Side-chain changes in a minibinder for a DUF6431 domain-containing protein

The starting design is a 69-residue minibinder modelled against a DUF6431 domain-containing protein from a Clostridia bacterium. All the structures and binding effects described here are computed, and none has been measured.

Target: MITIFSTIIKSFSQNSYNTMIDHLPFHRLSCSCGQKGCLIKHAYYKRFIKISGKLYELKILRLICKCCGKTESVLPSWIVPYSQILLKDIITVIQTYLKKLPFENIMINNLLIDESNIRYIIRQFNRHWRERLAVFKIPINHKFTTIMSFKKYNRQFMQIKSTSNILFNNTHIT

Starting binder: MSKEVKELAKHFFEFLEDNKDKGYQLFVLVFNKKGKFKGYKEAKTPEELEEFMKKHPGMEPYFALKKPQ

The predicted pose of the binder on its target:
């Protein structure tokens, strides 16, 4: 998997994503097959993202190794695997919970984020993420949580589970 | 480089050092204020990143982390 990191989230769009992937040096990417330059554009898949009360479609590039056939996705760090909610909004829910503040402002600012979404995020946080982030003092903020989770767990923090059975959470998305 | 970019870069290079020889790759892409692409570098050390960014003053860096299979 290739993860793209930026310090600016509000400029995220299909156009900004396309600009990034158009300039990735695919010929410099290595594959586990031992070859370089074997990763080529394969397909795009759709991801739907809730931004400011609206649902936006984003097409995500999948690469394939022409030598071994393995695939890889090119994901922005702001996109959480298996979620339609931006990393920034997930972090805001967790921060609001930890500060013991009411959630009404989150739902007012994003009408597609409801109480069910908030309860799910808090449950996953308490079950899987809270202790694992605390052990390594990983900050709960949208700029650094992702890289520090990769650093300590080799996964994005929302992919960190107390169980091995991540595949039962919802519909499969690649 | 901004303080935020320097802090982010510190975490990347600590990660690369902790996982050296595991096949992780870090790329830096730079764009001018108009959004035009100006170059890339596979950065293996903080010194390589700093040298690259000095050649591209005022440009916004994006980091791409390639995970090994």
């Amino acid at each position: 998997m290739i993860t793209i990191f930026s310090t600016i989230i509000k400029s995220f769009s299909q156009n900004s994503y396309n600009t990034m992937i158009d300039h990735l040096p695919f010929h410099r990417l290595s594959c586990s097959c031992g070859q370089k330059g074997c990763l080529i554009k394969h397909a795009y898949y759709k991801r739907f993202i809730k931004i400011s009360g609206k649902l936006y479609e984003l097409k995500i590039l999948r690469l394939i190794c022409k030598c071994c056939g393995k695939t890889e996705s090119v994901l922005p760090s702001w996109i959480v695997p298996y979620s339609q909610i931006l990393l920034k909004d997930i972090i805001t829910v967790i921060q609001t919970y930890l500060k013991k503040l009411p959630f009404e402002n989150i739902m007012i600012n994003n009408l597609l984020i409801d109480e069910s979404n908030i309860r799910y995020i808090i449950r996953q946080f308490n079950r899987h993420w809270r202790e694992r982030l605390a052990v390594f003092k990983i900050p709960i903020n949208h700029k650094f949580t992702t890289i520090m989770s990769f650093k300590k767990y080799n996964r994005q923090f929302m992919q960190i589970k107390s169980t091995s059975n991540i595949l039962f959470n919802n519909t499969h998305i690649t | 480089m901004s303080k935020e970019v320097k802090e982010l870069a510190k975490h990347f290079f600590e990660f690369l050092e902790d996982n050296k020889d595991k096949g992780y790759q870090l790329f830096v892409l730079v764009f001018n204020k108009k959004g035009k692409f100006k170059g890339y570098k596979e950065a293996k050390t903080p010194e390589e990143l700093e040298e690259f960014m000095k050649k591209h003053p005022g440009m916004e860096p994006y980091f791409a982390l390639k995970k090994p299979q």

The binder's strand 3 pairs through backbone hydrogen bonds with the target's N-terminal strand, M1 to F5. Binder strands 1 and 2 cover the target from T19 to S30, while binder helix 1 lies along target K143 to K151. Each round makes a change to the parent, the best design so far, and is judged against it.

What does A64E do in binder strand 3, where the alanine only grazes target I2, T3, I4 and L24? The predicted effect is strongly negative. No reliable bound arrangement emerges, so there are no new contacts to read. Glutamate probably pushes bulk and charge into a tight, mostly nonpolar space beside the paired strands.

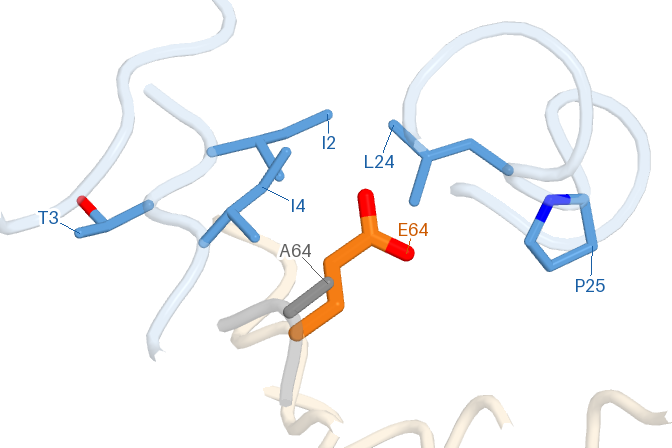
A64E laid onto the parent's pose near target I2, T3, I4 and L24, with the old side chain gray, the new one orange and target residues blue. Each close-up shows one of several predicted models, with close polar atoms joined by dashes; the text follows the consensus of the predictions, so the two can differ.

Binder F37 sits in a loop and rests against target H23, so what follows from F37I? The modelled interface deteriorates sharply, and the binder cannot be placed with confidence. Isoleucine is also hydrophobic, which suggests that the flat ring matters, either for meeting the histidine or for holding the loop in shape.

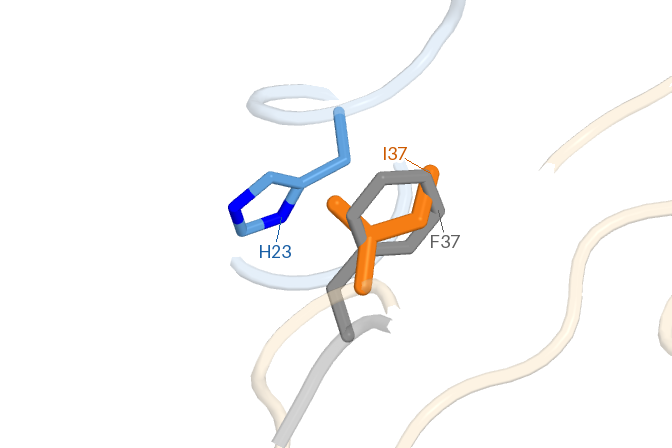
F37I beside target H23.

How does H11R fare in binder helix 1, where the histidine lies against target F144, I147 and M148? It is computed to be unfavorable. Arginine reaches F144 and I147 but loses M148. A compact ring seems to suit this nonpolar patch better than a long, charged chain.

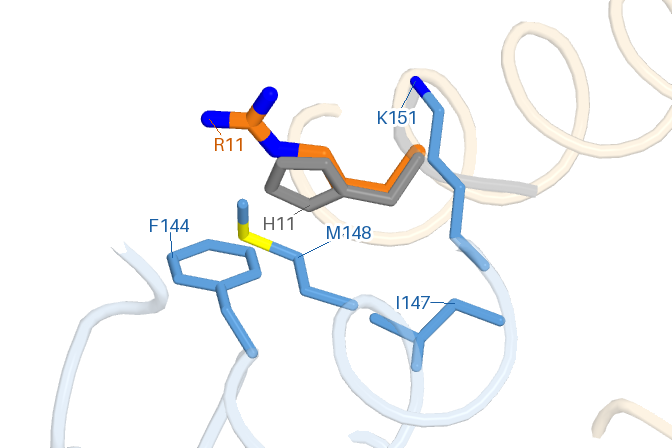
H11R with target F144, I147, M148 and K151.

In strand 3, binder K66 touches target I2, L29 and E72, forms a salt bridge with E72 and hydrogen-bonds to the S30 backbone. What comes of K66E? The predicted effect is negative. Glutamate still meets I2, L29 and S30, but its negative charge now sits close to E72. Losing the salt bridge is the likely cost.

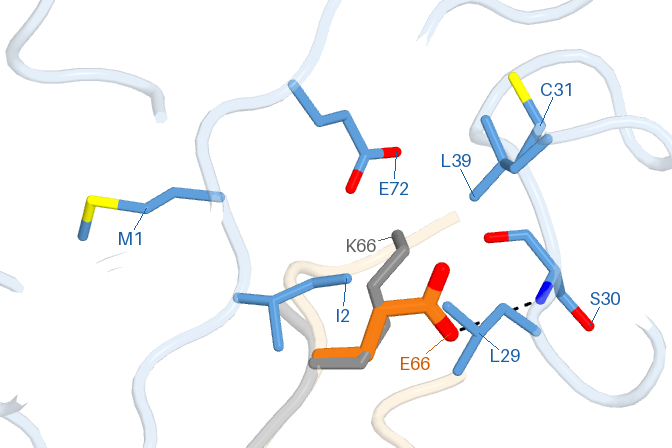
K66E among target I2, L29, S30 and E72.

What about K67S, at the next strand position, where the lysine's only contact is a backbone hydrogen bond to target M1? The modelled interface improves, and this variant becomes the parent. Serine keeps the backbone bond, while binder Q25 loses one hydrogen bond to target S30 and binder K66 no longer nestles against target E72. These contacts do not explain the gain, though a shorter side chain without a positive charge may sit more easily beside the target's N-terminus.

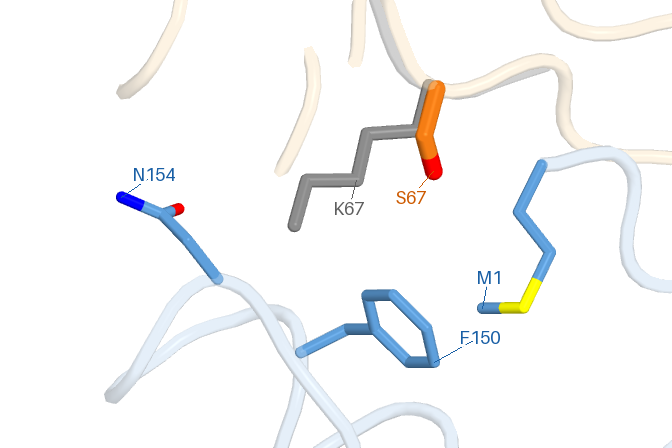
K67S near target M1, F150 and N154.

With S67 in place, what does H11R do to the helix position that meets target F144, I147 and M148? Again the change is computed to be unfavorable. Arginine retains only F144, and binder L8 loses touch with target I147. A salt bridge appears between binder D18 and target K151, but apparently cannot make up for the thinner nonpolar contact.

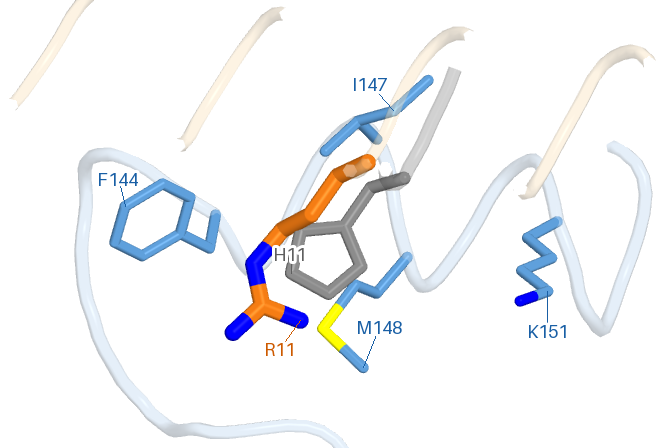
H11R in the S67 parent, with target F144, I147, M148 and K151.

How does the design respond to S67D, given that the serine holds target M1 through the strand backbone? The predicted effect is about neutral, so serine stays. Aspartate preserves the bond and adds some contact with M1. Both short side chains seem acceptable here, with no evident reward for a negative charge.

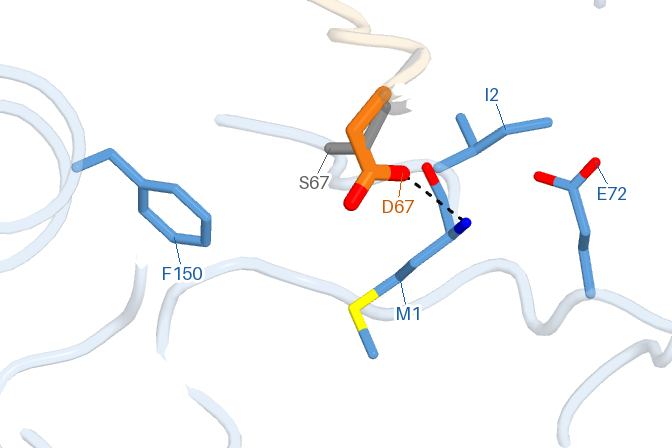
S67D near target M1, I2, E72 and F150.

Binder F27, in strand 1, sits against target P25, R28 and L29; what happens with F27W? The modelled interface deteriorates. Tryptophan meets the same residues, but binder Q25 loses its hydrogen bond to the target R28 backbone and its contact with L29. A salt bridge from binder E60 to target K10 also goes. The larger ring probably displaces its neighbors without finding anything new to hold.

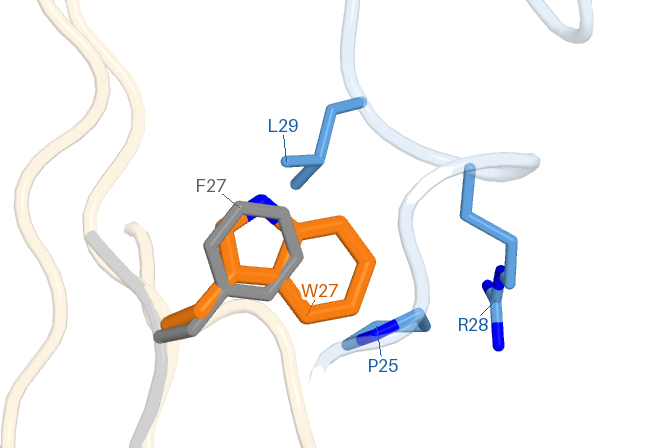
F27W against target P25, R28 and L29.

What is the effect of Q25L in the same strand, where the glutamine touches target L29 and hydrogen-bonds to the backbone of R28 and S30? It is computed to be unfavorable. Leucine only brushes R28 and L29, binder F27 loses target R28, and the bridge from binder E60 to target K10 disappears. This stretch of target backbone appears to need a polar partner, which leucine cannot supply.

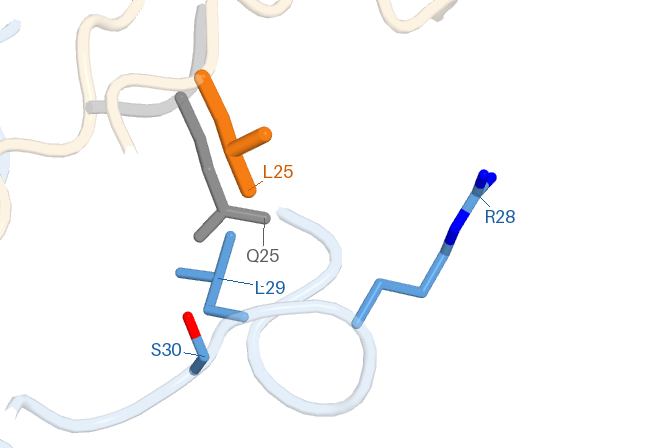
Q25L beside target R28, L29 and S30.

In helix 1, the ring of binder F15 leans on target F150 and K151, so how does F15A turn out? The predicted effect is positive, and A15 joins S67 in the parent. Alanine touches only K151, but binder D18 now lies against that lysine and forms a salt bridge with it, while binder N19 hydrogen-bonds to its backbone. Binder L8 loses target I147, and binder K66 loses its bond to the target S30 backbone. Removing the ring plausibly lets this end of the helix settle closer to the target.

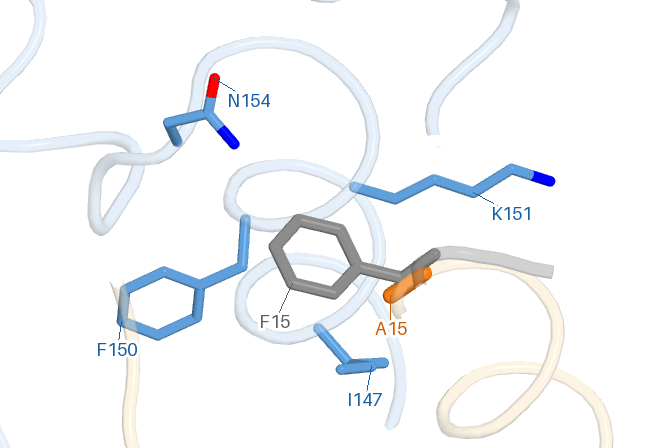
F15A near target I147, F150, K151 and N154.

What does E60M do in strand 3, where the glutamate hydrogen-bonds to target T7 and touches I8? The computed result is essentially unchanged, and E60 stays. Methionine keeps the I8 contact without the hydrogen bond, while binder V5 loses target T7 and binder F31 loses target M20. The bond to T7 therefore seems dispensable.

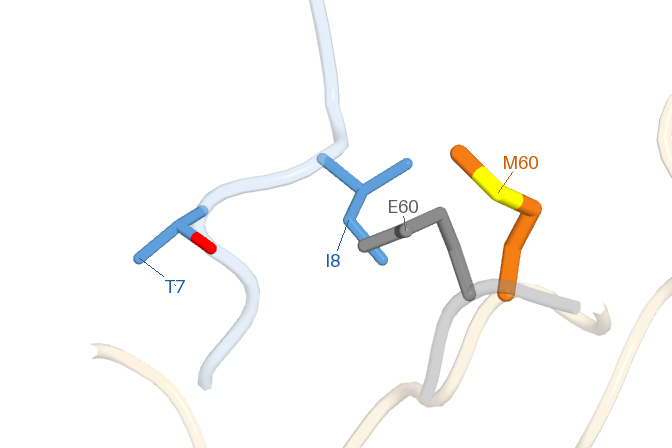
E60M with target T7 and I8.

Binder K66 now touches target I2 and pairs with the charge of E72. How does K66M fare? The modelled interface deteriorates severely. Methionine lies against target I2, L24 and L29 but cannot form the salt bridge. Contacts shift elsewhere too: binder Y62 trades target S6 for I8, Q69 gains target M1 and N154, and V5 and F31 lose target T7 and M20. Both replacements for K66 give up the pairing with E72, which points to a need for positive charge. Charge alone does not explain why methionine costs more than glutamate did in an earlier parent.

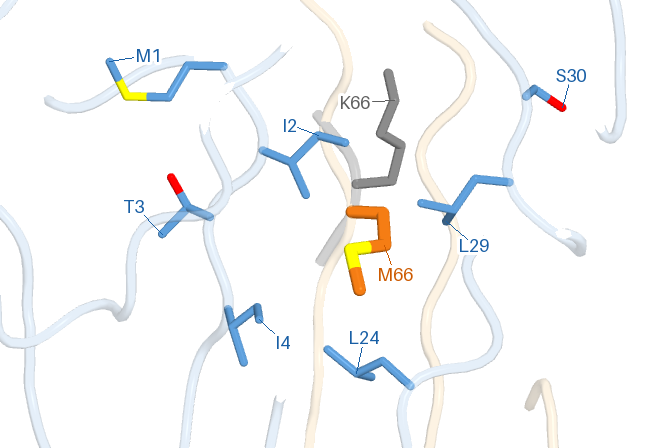
K66M among target I2, I4, L24, L29 and S30.

What follows from L65I, where the binder's strand 3 leucine bonds to target T3 backbone to backbone and rests on F5 and F150? The predicted effect is negative. Isoleucine keeps the backbone bond and touches T3 and F5, but no longer reaches F150, and binder H11 loses target M148. Branching nearer the backbone probably leaves it less able to span the two target rings.

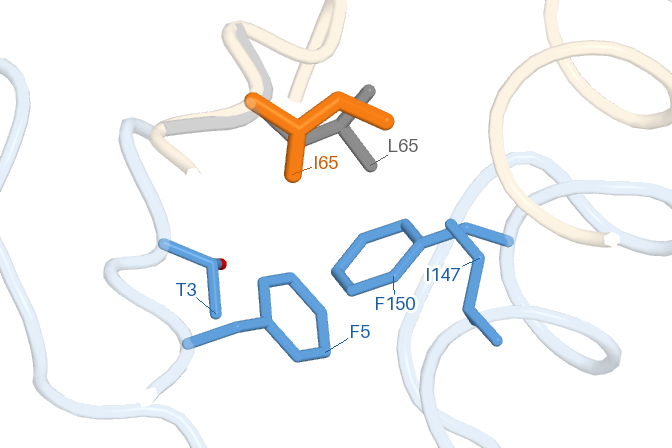
L65I with target T3, F5, I147 and F150.

At the binder's C-terminus, Q69 lies against target K70; what does Q69L bring? The modelled interface holds about level, and the parent is kept. Leucine touches target R155 instead, as might be expected of a mobile tail with no strong preference.

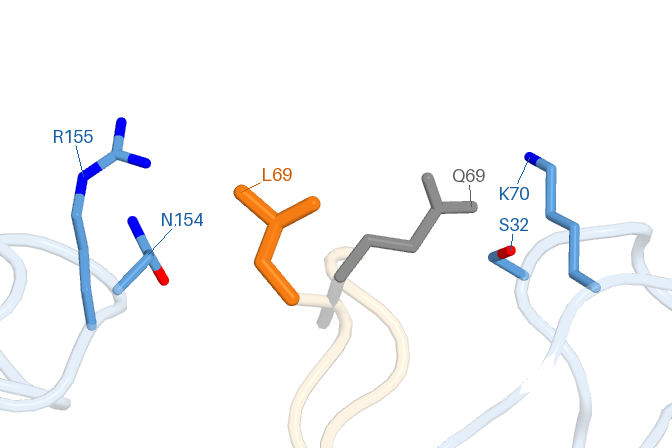
Q69L near target S32, K70, N154 and R155.

How about F12M in helix 1, where the binder's ring contacts target F5 and I147? It is computed to be roughly neutral, so F12 remains. Methionine meets the same residues, while binder E4 gains contact with target K143 and binder L8 with target F5. Hydrophobic bulk seems to be enough here, with or without a ring.

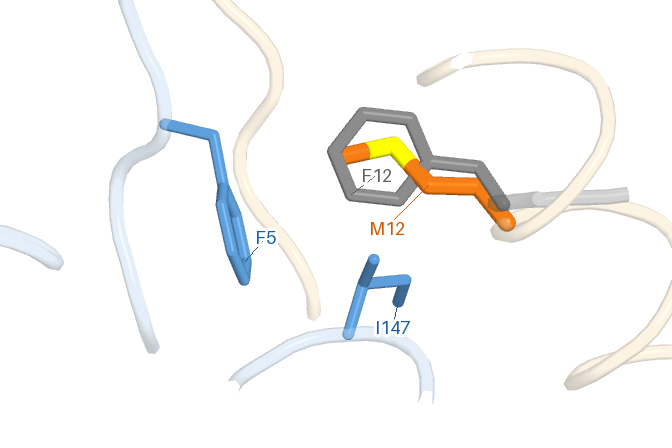
F12M against target F5 and I147.

What does Q69E do at the binder's terminal position, where the glutamine touches target K70? The predicted effect is negligible, and glutamine stays. Glutamate forms no salt bridge with K70 and only skims target M1. Together with the leucine result, this suggests that the position contributes little.

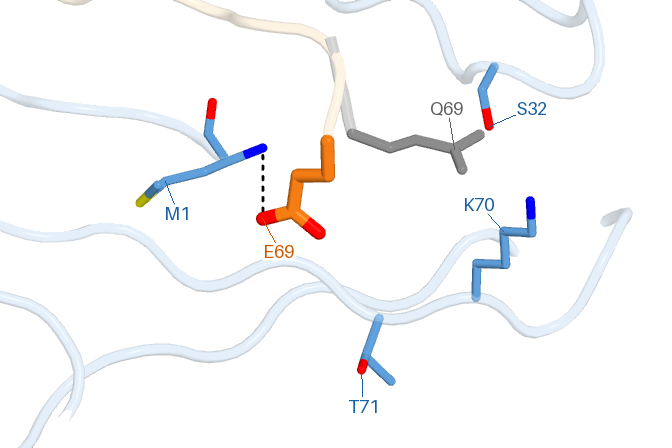
Q69E near target M1, S32, K70 and T71.

The best design overall carries F15A+K67S. It is computed to be far more favorable than the start, and its interface is predicted with confidence.

Final binder: MSKEVKELAKHFFEALEDNKDKGYQLFVLVFNKKGKFKGYKEAKTPEELEEFMKKHPGMEPYFALKSPQ

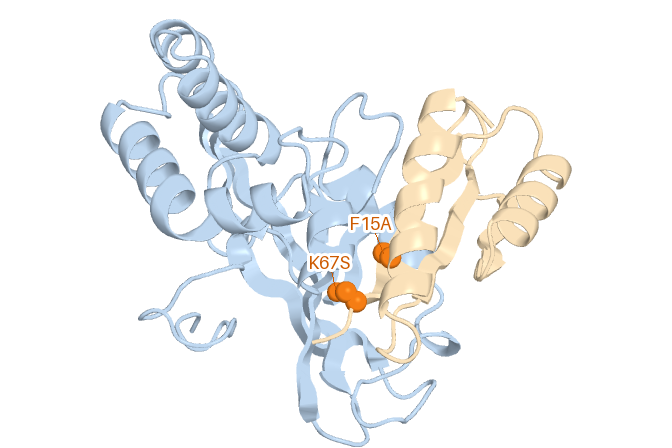
The final complex, with the target pale blue, the binder pale orange and the side chains of A15 and S67 as orange spheres.

For this target, the predictions favor a binder whose strand 3 pairs with target M1, T3 and F5. Along that strand they favor a small alanine at 64, leucine at 65 to reach target F5 and F150, lysine at 66 to meet target E72, and a short serine or aspartate at 67. Across the rest of the sheet and its adjoining loop, they favor Q25 for bonding to the target backbone, F27 against target P25, R28 and L29, and F37 against target H23.

In binder helix 1, the predictions favor histidine at 11 against target F144, I147 and M148, phenylalanine or methionine at 12, and alanine at 15, which appears to let binder D18 and N19 engage target K151. Binder positions 60 and 69 tolerate the changes tried. The predictions weigh most heavily against glutamate at 64, isoleucine at 37 and methionine at 66, and also against glutamate at 66, arginine at 11, leucine at 25, tryptophan at 27 and isoleucine at 65.